Designing a Minibinder Against a GGDEF Domain Protein

A tyrosine sits on a strand of our target, a GGDEF domain-containing protein from Desulfobacterales, offering both a ring to lean on and a hydroxyl for hydrogen bonds. Around it lie leucines, other aromatic residues and an acidic patch. Every structure and every verdict on binding here comes from computation, not experiment.

The target sequence, possibly one domain of the protein: MNRFYRFFRNNALHAGNICHSEKEFHQKLEIECRRSAYNEQSFSLILLTMNSPQSNQEKIQKLIKKIHNLIRDIDIIGRYDTESIGVIMPYTSENGARGFLQKIMASIMELKKDVEYTIYKYFPDKDNPEKIQRKRL

The starting binder, 86 residues long: MREEIREILERIREVLKRLRHRRFRRAAQAYLRFLAEHLADEEEFERARREVESSEGYMSFLDMVRLDMLLRRLRRRARELAEAER

Backbone model:
Amino acid sequence: MNRFYRFFRNNALHAGNICHSEKEFHQKLEIECRRSAYNEQSFSLILLTMNSPQSNQEKIQKLIKKIHNLIRDIDIIGRYDTESIGVIMPYTSENGARGFLQKIMASIMELKKDVEYTIYKYFPDKDNPEKIQRKRL
Amino acid sequence: MREEIREILERIREVLKRLRHRRFRRAAQAYLRFLAEHLADEEEFERARREVESSEGYMSFLDMVRLDMLLRRLRRRARELAEAER
Repeated sequence: MNRFYRFFRNNALHAGNICHSEKEFHQKLEIECRRSAYNEQSFSLILLTMNSPQSNQEKIQKLIKKIHNLIRDIDIIGRYDTESIGVIMPYTSENGARGFLQKIMASIMELKKDVEYTIYKYFPDKDNPEKIQRKRL
Repeated sequence: MREEIREILERIREVLKRLRHRRFRRAAQAYLRFLAEHLADEEEFERARREVESSEGYMSFLDMVRLDMLLRRLRRRARELAEAER
């Protein structure tokens, strides 16, 4: 393994301790949906998407570290896809998630133009868990 | 149509195949095929998105999020393509 690959791999492993892989994150999200439906608890999902893919790796790692420093122990951060970072926020209203998002964006002012975000709220319905969920932008 | 847009449309079709109600799935697929022909029309993108989100059929939270993210990416790539061609 060459020196550059080892360097990037080691940095990814450190960020990997604070950020789930795409596969792990989708598994956690699926579990959170089932837990929320069973326990009749809401959660919020924040997705942060990088607009420019060519220079995203260093910016994504910076974003992950900033998010990690701001989340609660029960919050889950991970890769949603190749361009997006997700944050699962249990027991969190849409307004609470929006407030957290404002803290993230304030801490990454230099990346603000490169990042789009969307907030989704899961509304549990134990009797009809498959109902279409609505979101607010 | 650019290759990336085709890939995004194919992923959207995969999500739509998992919808429980066949009639709704067919309607949503027809809207997406129509949008592929008119990618630069932002109003048509938003209309199709609202139709999918407001459907009376059932869609899991996971599928709804994935579909919404794919539609947003499609709109962004279509704008970039239109701007690059001017």

The binder meets the target mainly through its fourth helix. Binder Phe61, Leu62 and Val65 cover hydrophobic surface, Met64 and Asp68 meet that tyrosine, the target's Tyr120, and binder Arg73, Arg76 and Arg77 pair with target Glu83. Every edit is to the binder, and each design builds on the current lead, initially this one.

1. What happens if we change arginine 20 to serine, serine 60 to tyrosine, arginine 66 to asparagine and aspartate 68 to leucine? The design ranks far worse and cannot be placed reliably on the target. Previously, Arg20 pairs with target Glu130, while Arg66 and Asp68 hydrogen-bond to target Tyr80 and Tyr120, respectively. Without a trustworthy pose, we cannot say which edit matters.

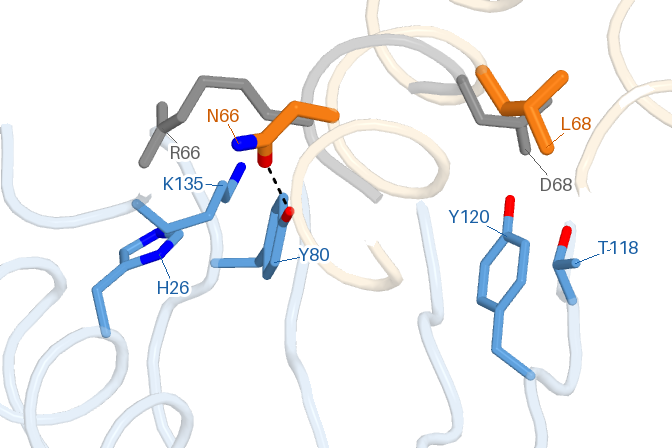
Aspartate 68 to leucine and arginine 66 to asparagine, with old side chains gray, new ones orange, and target residues including Tyr80 and Tyr120 blue. Only one of the repeated predictions is pictured each time, with dashes for its possible hydrogen bonds; the discussion ignores those that don't recur across predictions.

2. Does changing leucine 39 to isoleucine make a difference? The design ranks about the same, and the edit is dropped. Neither isomer holds a target contact from this loop, and a new hydrogen bond elsewhere, from binder Arg72 to target Thr118, brings no evident benefit.

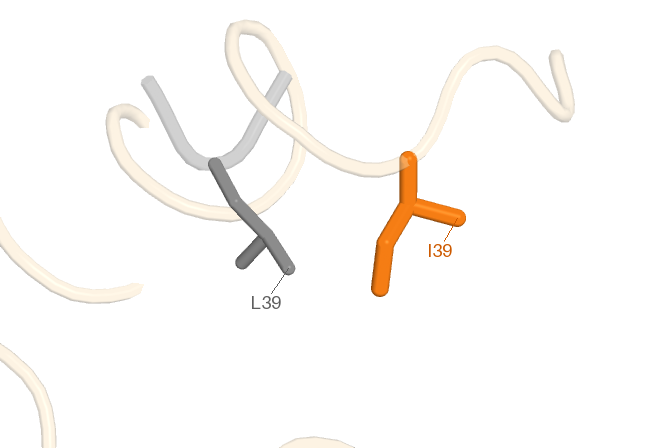
Leucine 39 to isoleucine, with the old binder overlaid on the new pose and no target residue nearby.

3. What if leucine 39 to isoleucine comes with arginine 20 to glycine, histidine 21 to serine and methionine 69 to glutamine? Predicted affinity hardly moves, so the current lead stands. Gln69 keeps methionine's contact with target Leu47, adds Tyr80 and hydrogen-bonds to Tyr120, while position 20 loses its salt bridge to target Glu130. Gain and loss may cancel; positions 21 and 39 stay off the interface.

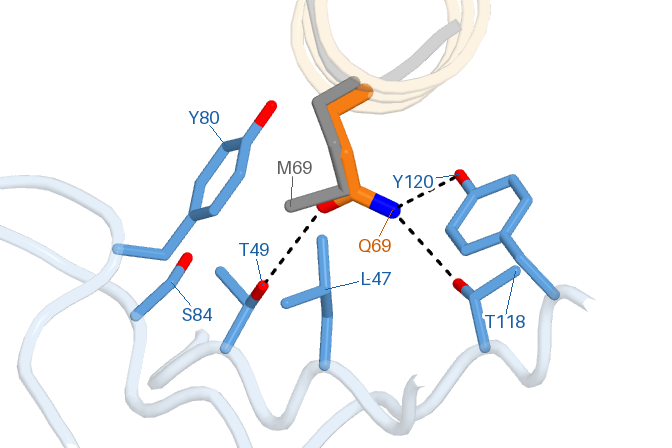
Methionine 69 to glutamine, beside target Leu47, Tyr80 and Tyr120.

4. How about leucine 16 to isoleucine, in the first helix? This design ranks better and becomes the current lead. Neither residue makes lasting contact with the target. Elsewhere, binder Arg73 settles against target Glu83 and binder Tyr58 leaves target Lys131. Perhaps the branched side chain adjusts helix packing, but the contacts give no clear explanation.

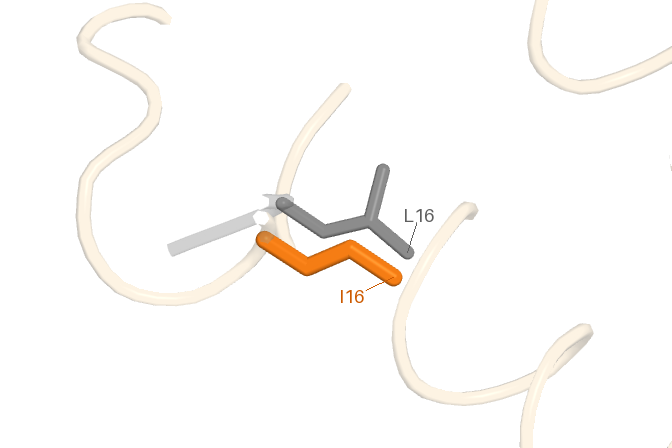
Leucine 16 to isoleucine, with no target residue close by.

5. What follows from changing methionine 59 to glutamate, in a loop? Predicted affinity decreases sharply. Methionine grazes target Ile132, whereas glutamate brushes target Glu130 and Lys131. Binder Arg66 also loses its hydrogen bond to target His26 and its packing against Tyr80, and binder Arg73 its bridge to target Asp81. A charge here may unsettle the neighboring helix.

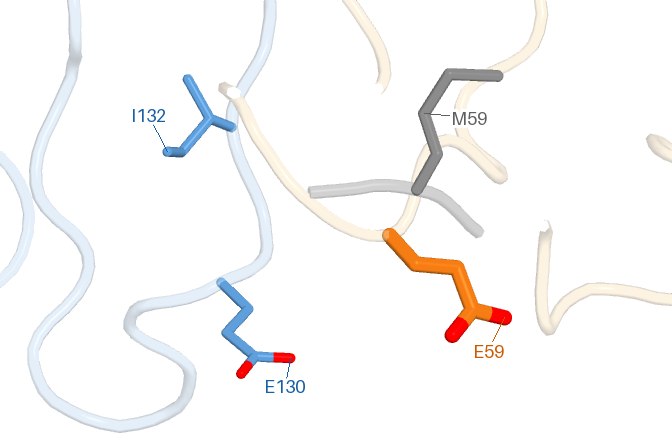
Methionine 59 to glutamate, near target Glu130 and Ile132.

6. And glutamate 56 to leucine, in the third helix? The design comes out ahead in the prediction, so Leu56 joins Ile16 in the current lead. Glutamate has no stable partner, while leucine lightly touches target Ile132. A nonpolar group plausibly suits that neighbor, although binder Arg73 loses its bridge to target Asp81 and its packing against Glu83.

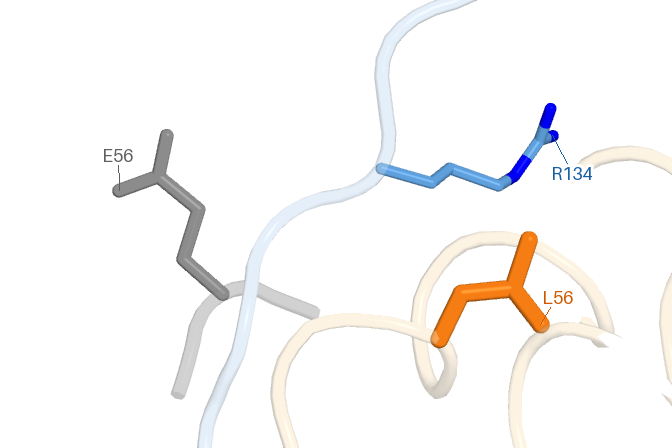
Glutamate 56 to leucine near target Arg134, with the old binder overlaid on the new pose.

7. In the same helix, what does phenylalanine 45 to leucine do? It scores far below the current lead. Neither residue engages the target, and the only contact lost is a like-charge approach between binder Glu4 and target Glu83, which cannot explain the fall. The ring may support the binder's own fold.

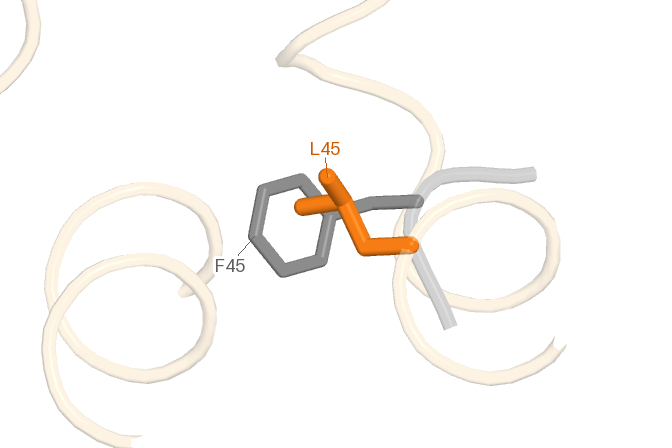
Phenylalanine 45 to leucine, with the target out of view.

8. Where does alanine 27 to arginine leave us? Roughly level with the current lead, which we keep. This second-helix position has no regular contact with the target before or after, so the added charge apparently finds no partner there.

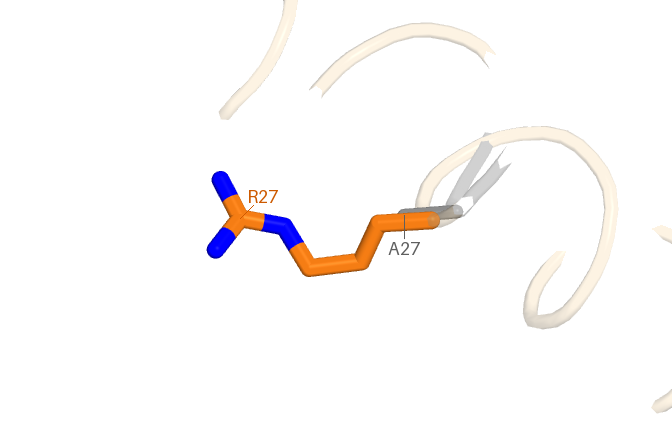
Alanine 27 to arginine, with no target residue in range.

9. What about reversing a charge in that helix, glutamate 37 to arginine? The ranking is essentially unchanged, and the edit is left behind. Neither side chain holds on to the target. Binder Met59 now rests against target Ile132 and binder Arg73 regains target Asp81, yet added contacts need not mean a better rank.

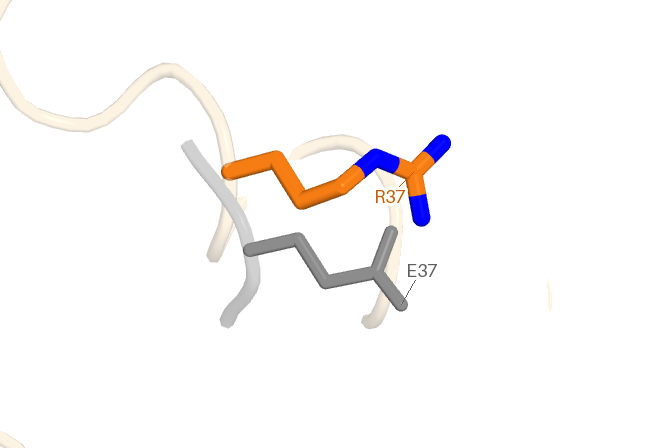
Glutamate 37 to arginine, without nearby target residues.

10. How does the fourth helix take methionine 64 to glutamate, arginine 66 to leucine, aspartate 68 to glutamate and methionine 69 to tryptophan? The design is far inferior by the score. Trp69 spreads beyond target Leu47 and Tyr80 and hydrogen-bonds to Ser84, and Glu68 preserves the bond to target Tyr120. However, position 64 loses target Tyr120, position 66 target His26, and position 68 its bridge to target Arg136. Binder Phe61 and Val65 also part from target Leu45 and Tyr80, respectively. The bulky ring might displace the helix, but no edit is isolated.

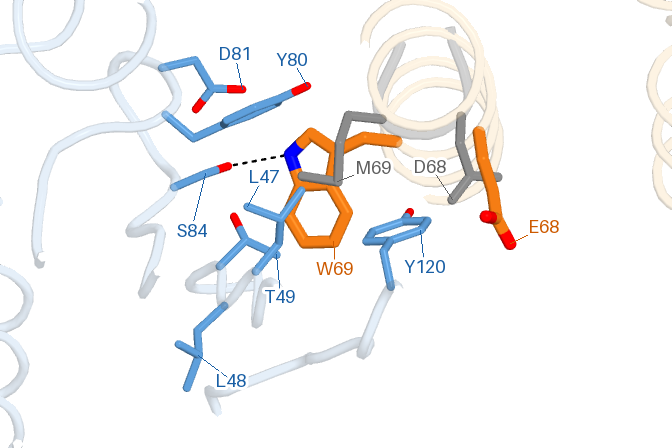
Methionine 69 to tryptophan and aspartate 68 to glutamate, among target Leu47, Tyr80, Ser84 and Tyr120.

11. What does methionine 69 to glutamine do alone? It scores about even with the current lead and is not adopted. Like methionine, glutamine lies against target Leu47 and Tyr80, and its amide adds hydrogen bonds to target Thr118 and Tyr120. Those bonds may only repay the cost of taking a polar group out of water.

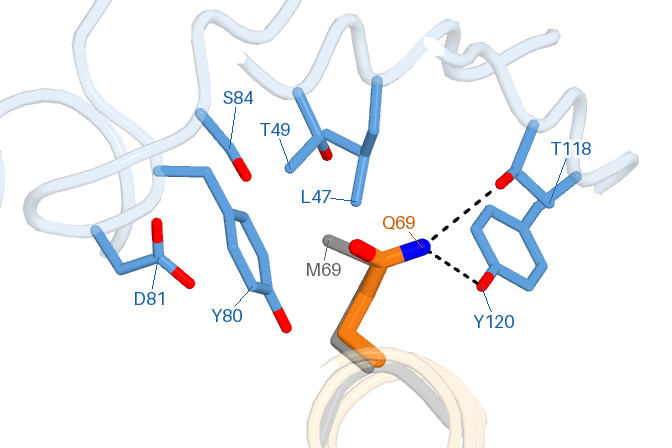
Methionine 69 to glutamine, facing target Leu47, Tyr80, Thr118 and Tyr120.

12. How does methionine 59 to asparagine fare? The design ranks worse. Methionine's light touches on target Glu130, Lys131 and Ile132 disappear with the shorter, polar side chain. Since glutamate also ranks lower here, this loop position seems to prefer something long and nonpolar.

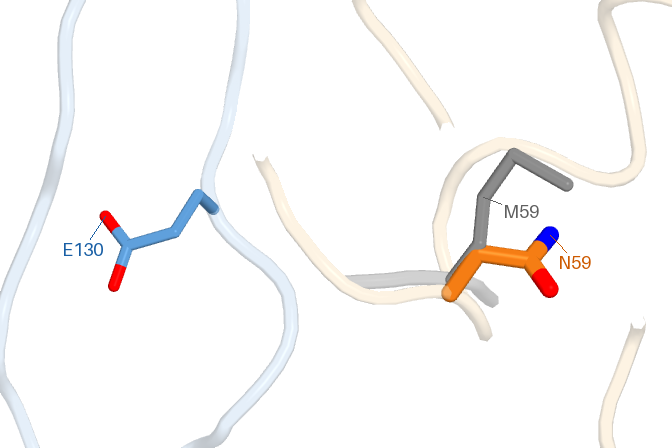
Methionine 59 to asparagine, near target Glu130.

13. What if we change arginine 73 to histidine? Predicted affinity holds about steady, and arginine stays. In the current lead it only skims target Thr82 and Glu83, whereas histidine rests on target Asp81 and hydrogen-bonds to it. The acidic patch appears to accept either polar partner.

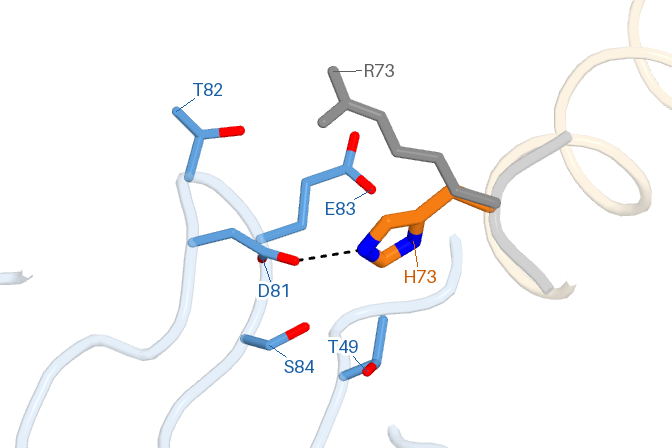
Arginine 73 to histidine, beside target Asp81, Thr82 and Glu83.

14. What comes of combining glycine 57 to glutamate, phenylalanine 61 to tyrosine, arginine 66 to asparagine and arginine 76 to serine? The design comes out far behind in the prediction. Tyr61 hydrogen-bonds to the backbone of target Tyr120 but loses target Leu45 and Lys121, and binder Leu62 leaves target Cys33. Asn66 keeps target Tyr80 but not His26, Ser76 gives up the bridge to target Glu83, and position 57 remains marginal. A hydroxyl may fit the hydrophobic pocket poorly, though any of these edits could contribute.

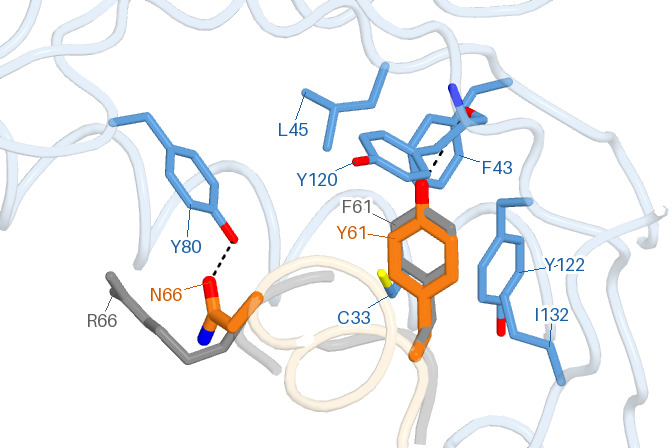
Phenylalanine 61 to tyrosine and arginine 66 to asparagine, with target Cys33, Phe43, Leu45, Tyr80 and Tyr120.

15. What is the effect of arginine 76 to alanine? Predicted affinity decreases. Arginine lies along target Asn51 and forms a salt bridge with Glu83, and alanine reaches neither. As this edit stands alone, it suggests that a long, positive side chain is useful here.

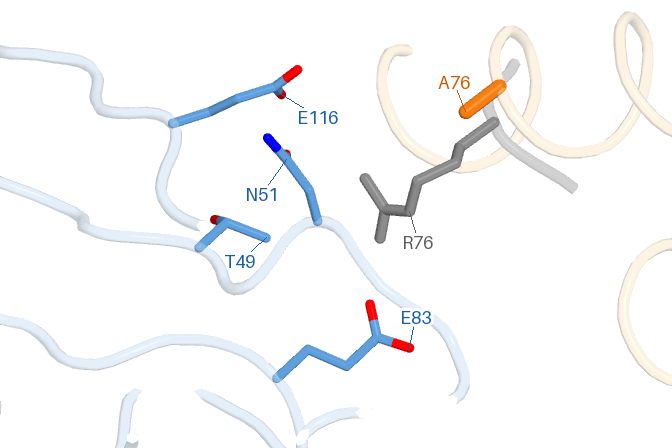
Arginine 76 to alanine, near target Asn51, Glu83 and Glu116.

16. Does leucine 56 to methionine shift the ranking? The two designs rank about alike, so leucine remains. Both side chains just brush target Ile132, consistent with nonpolar character mattering more than exact shape at this edge.

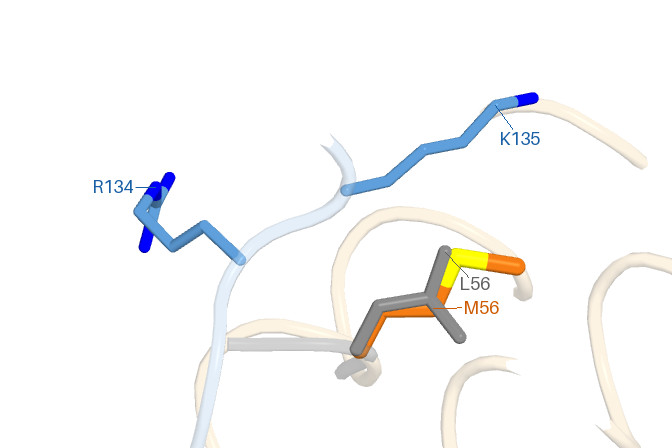
Leucine 56 to methionine, near target Arg134 and Lys135.

17. What do we get from arginine 49 to isoleucine, glutamate 53 to arginine, serine 54 to lysine and methionine 69 to glutamine? The design is superior by the score and becomes the current lead. Gln69 keeps target Leu47, releases Tyr80 and hydrogen-bonds to Thr118 and Tyr120. None of the new third-helix residues holds a target contact, and position 53 loses its bridge to target Arg136. Glutamine alone is neutral, so the gain probably involves the other edits or the combination, in a way the contacts do not reveal.

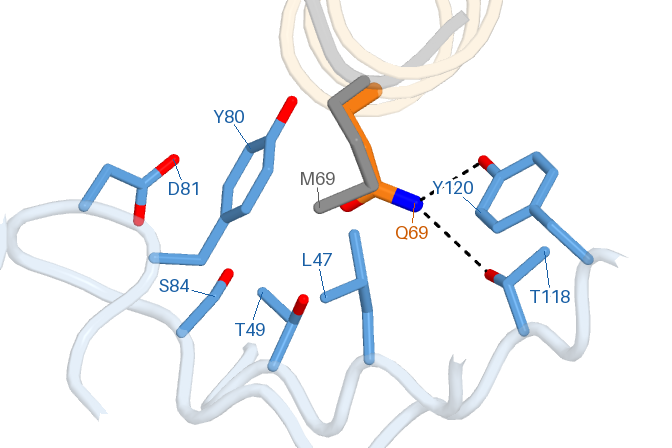
Methionine 69 to glutamine, with target Leu47, Thr118 and Tyr120.

That design is the best overall and ranks far better than the start, with a confidently predicted interface. It carries Ile16, Ile49, Arg53, Lys54, Leu56 and Gln69.

Its sequence: MREEIREILERIREVIKRLRHRRFRRAAQAYLRFLAEHLADEEEFERAIREVRKSLGYMSFLDMVRLDQLLRRLRRRARELAEAER

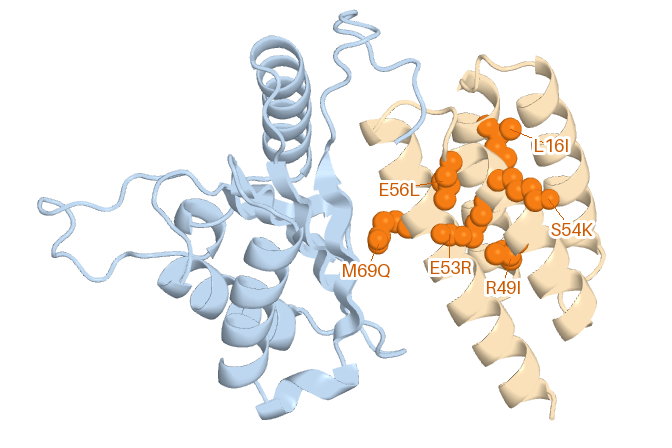
The final complex, with the target pale blue, the binder pale orange and side chains that differ from the start as orange spheres.

So what does this target want? The predictions favor a helix with a hydrophobic face: binder Phe61 among target Cys33, Phe43, Leu45, Tyr120 and Tyr122, Leu62 against the target helix at Leu29, and Val65 between target Tyr80 and Tyr120. Binder Met64 leans on that central Tyr120 while Asp68 and Gln69 hydrogen-bond to it, although methionine at 69 does about as well in a direct comparison. Binder Arg66 reaches target His26 and Tyr80, and binder Arg73, Arg76 and Arg77 meet the acidic patch around target Glu83, with histidine tolerated at 73.

Beyond that helix, the predictions favor nonpolar residues at binder positions 56 and 59, along with Ile16 and Phe45 away from the interface. They disfavor glutamate or asparagine at 59, leucine at 45, trimming Arg76, and the combined edits that replace Arg66 together with other central contacts, even when new hydrogen bonds appear.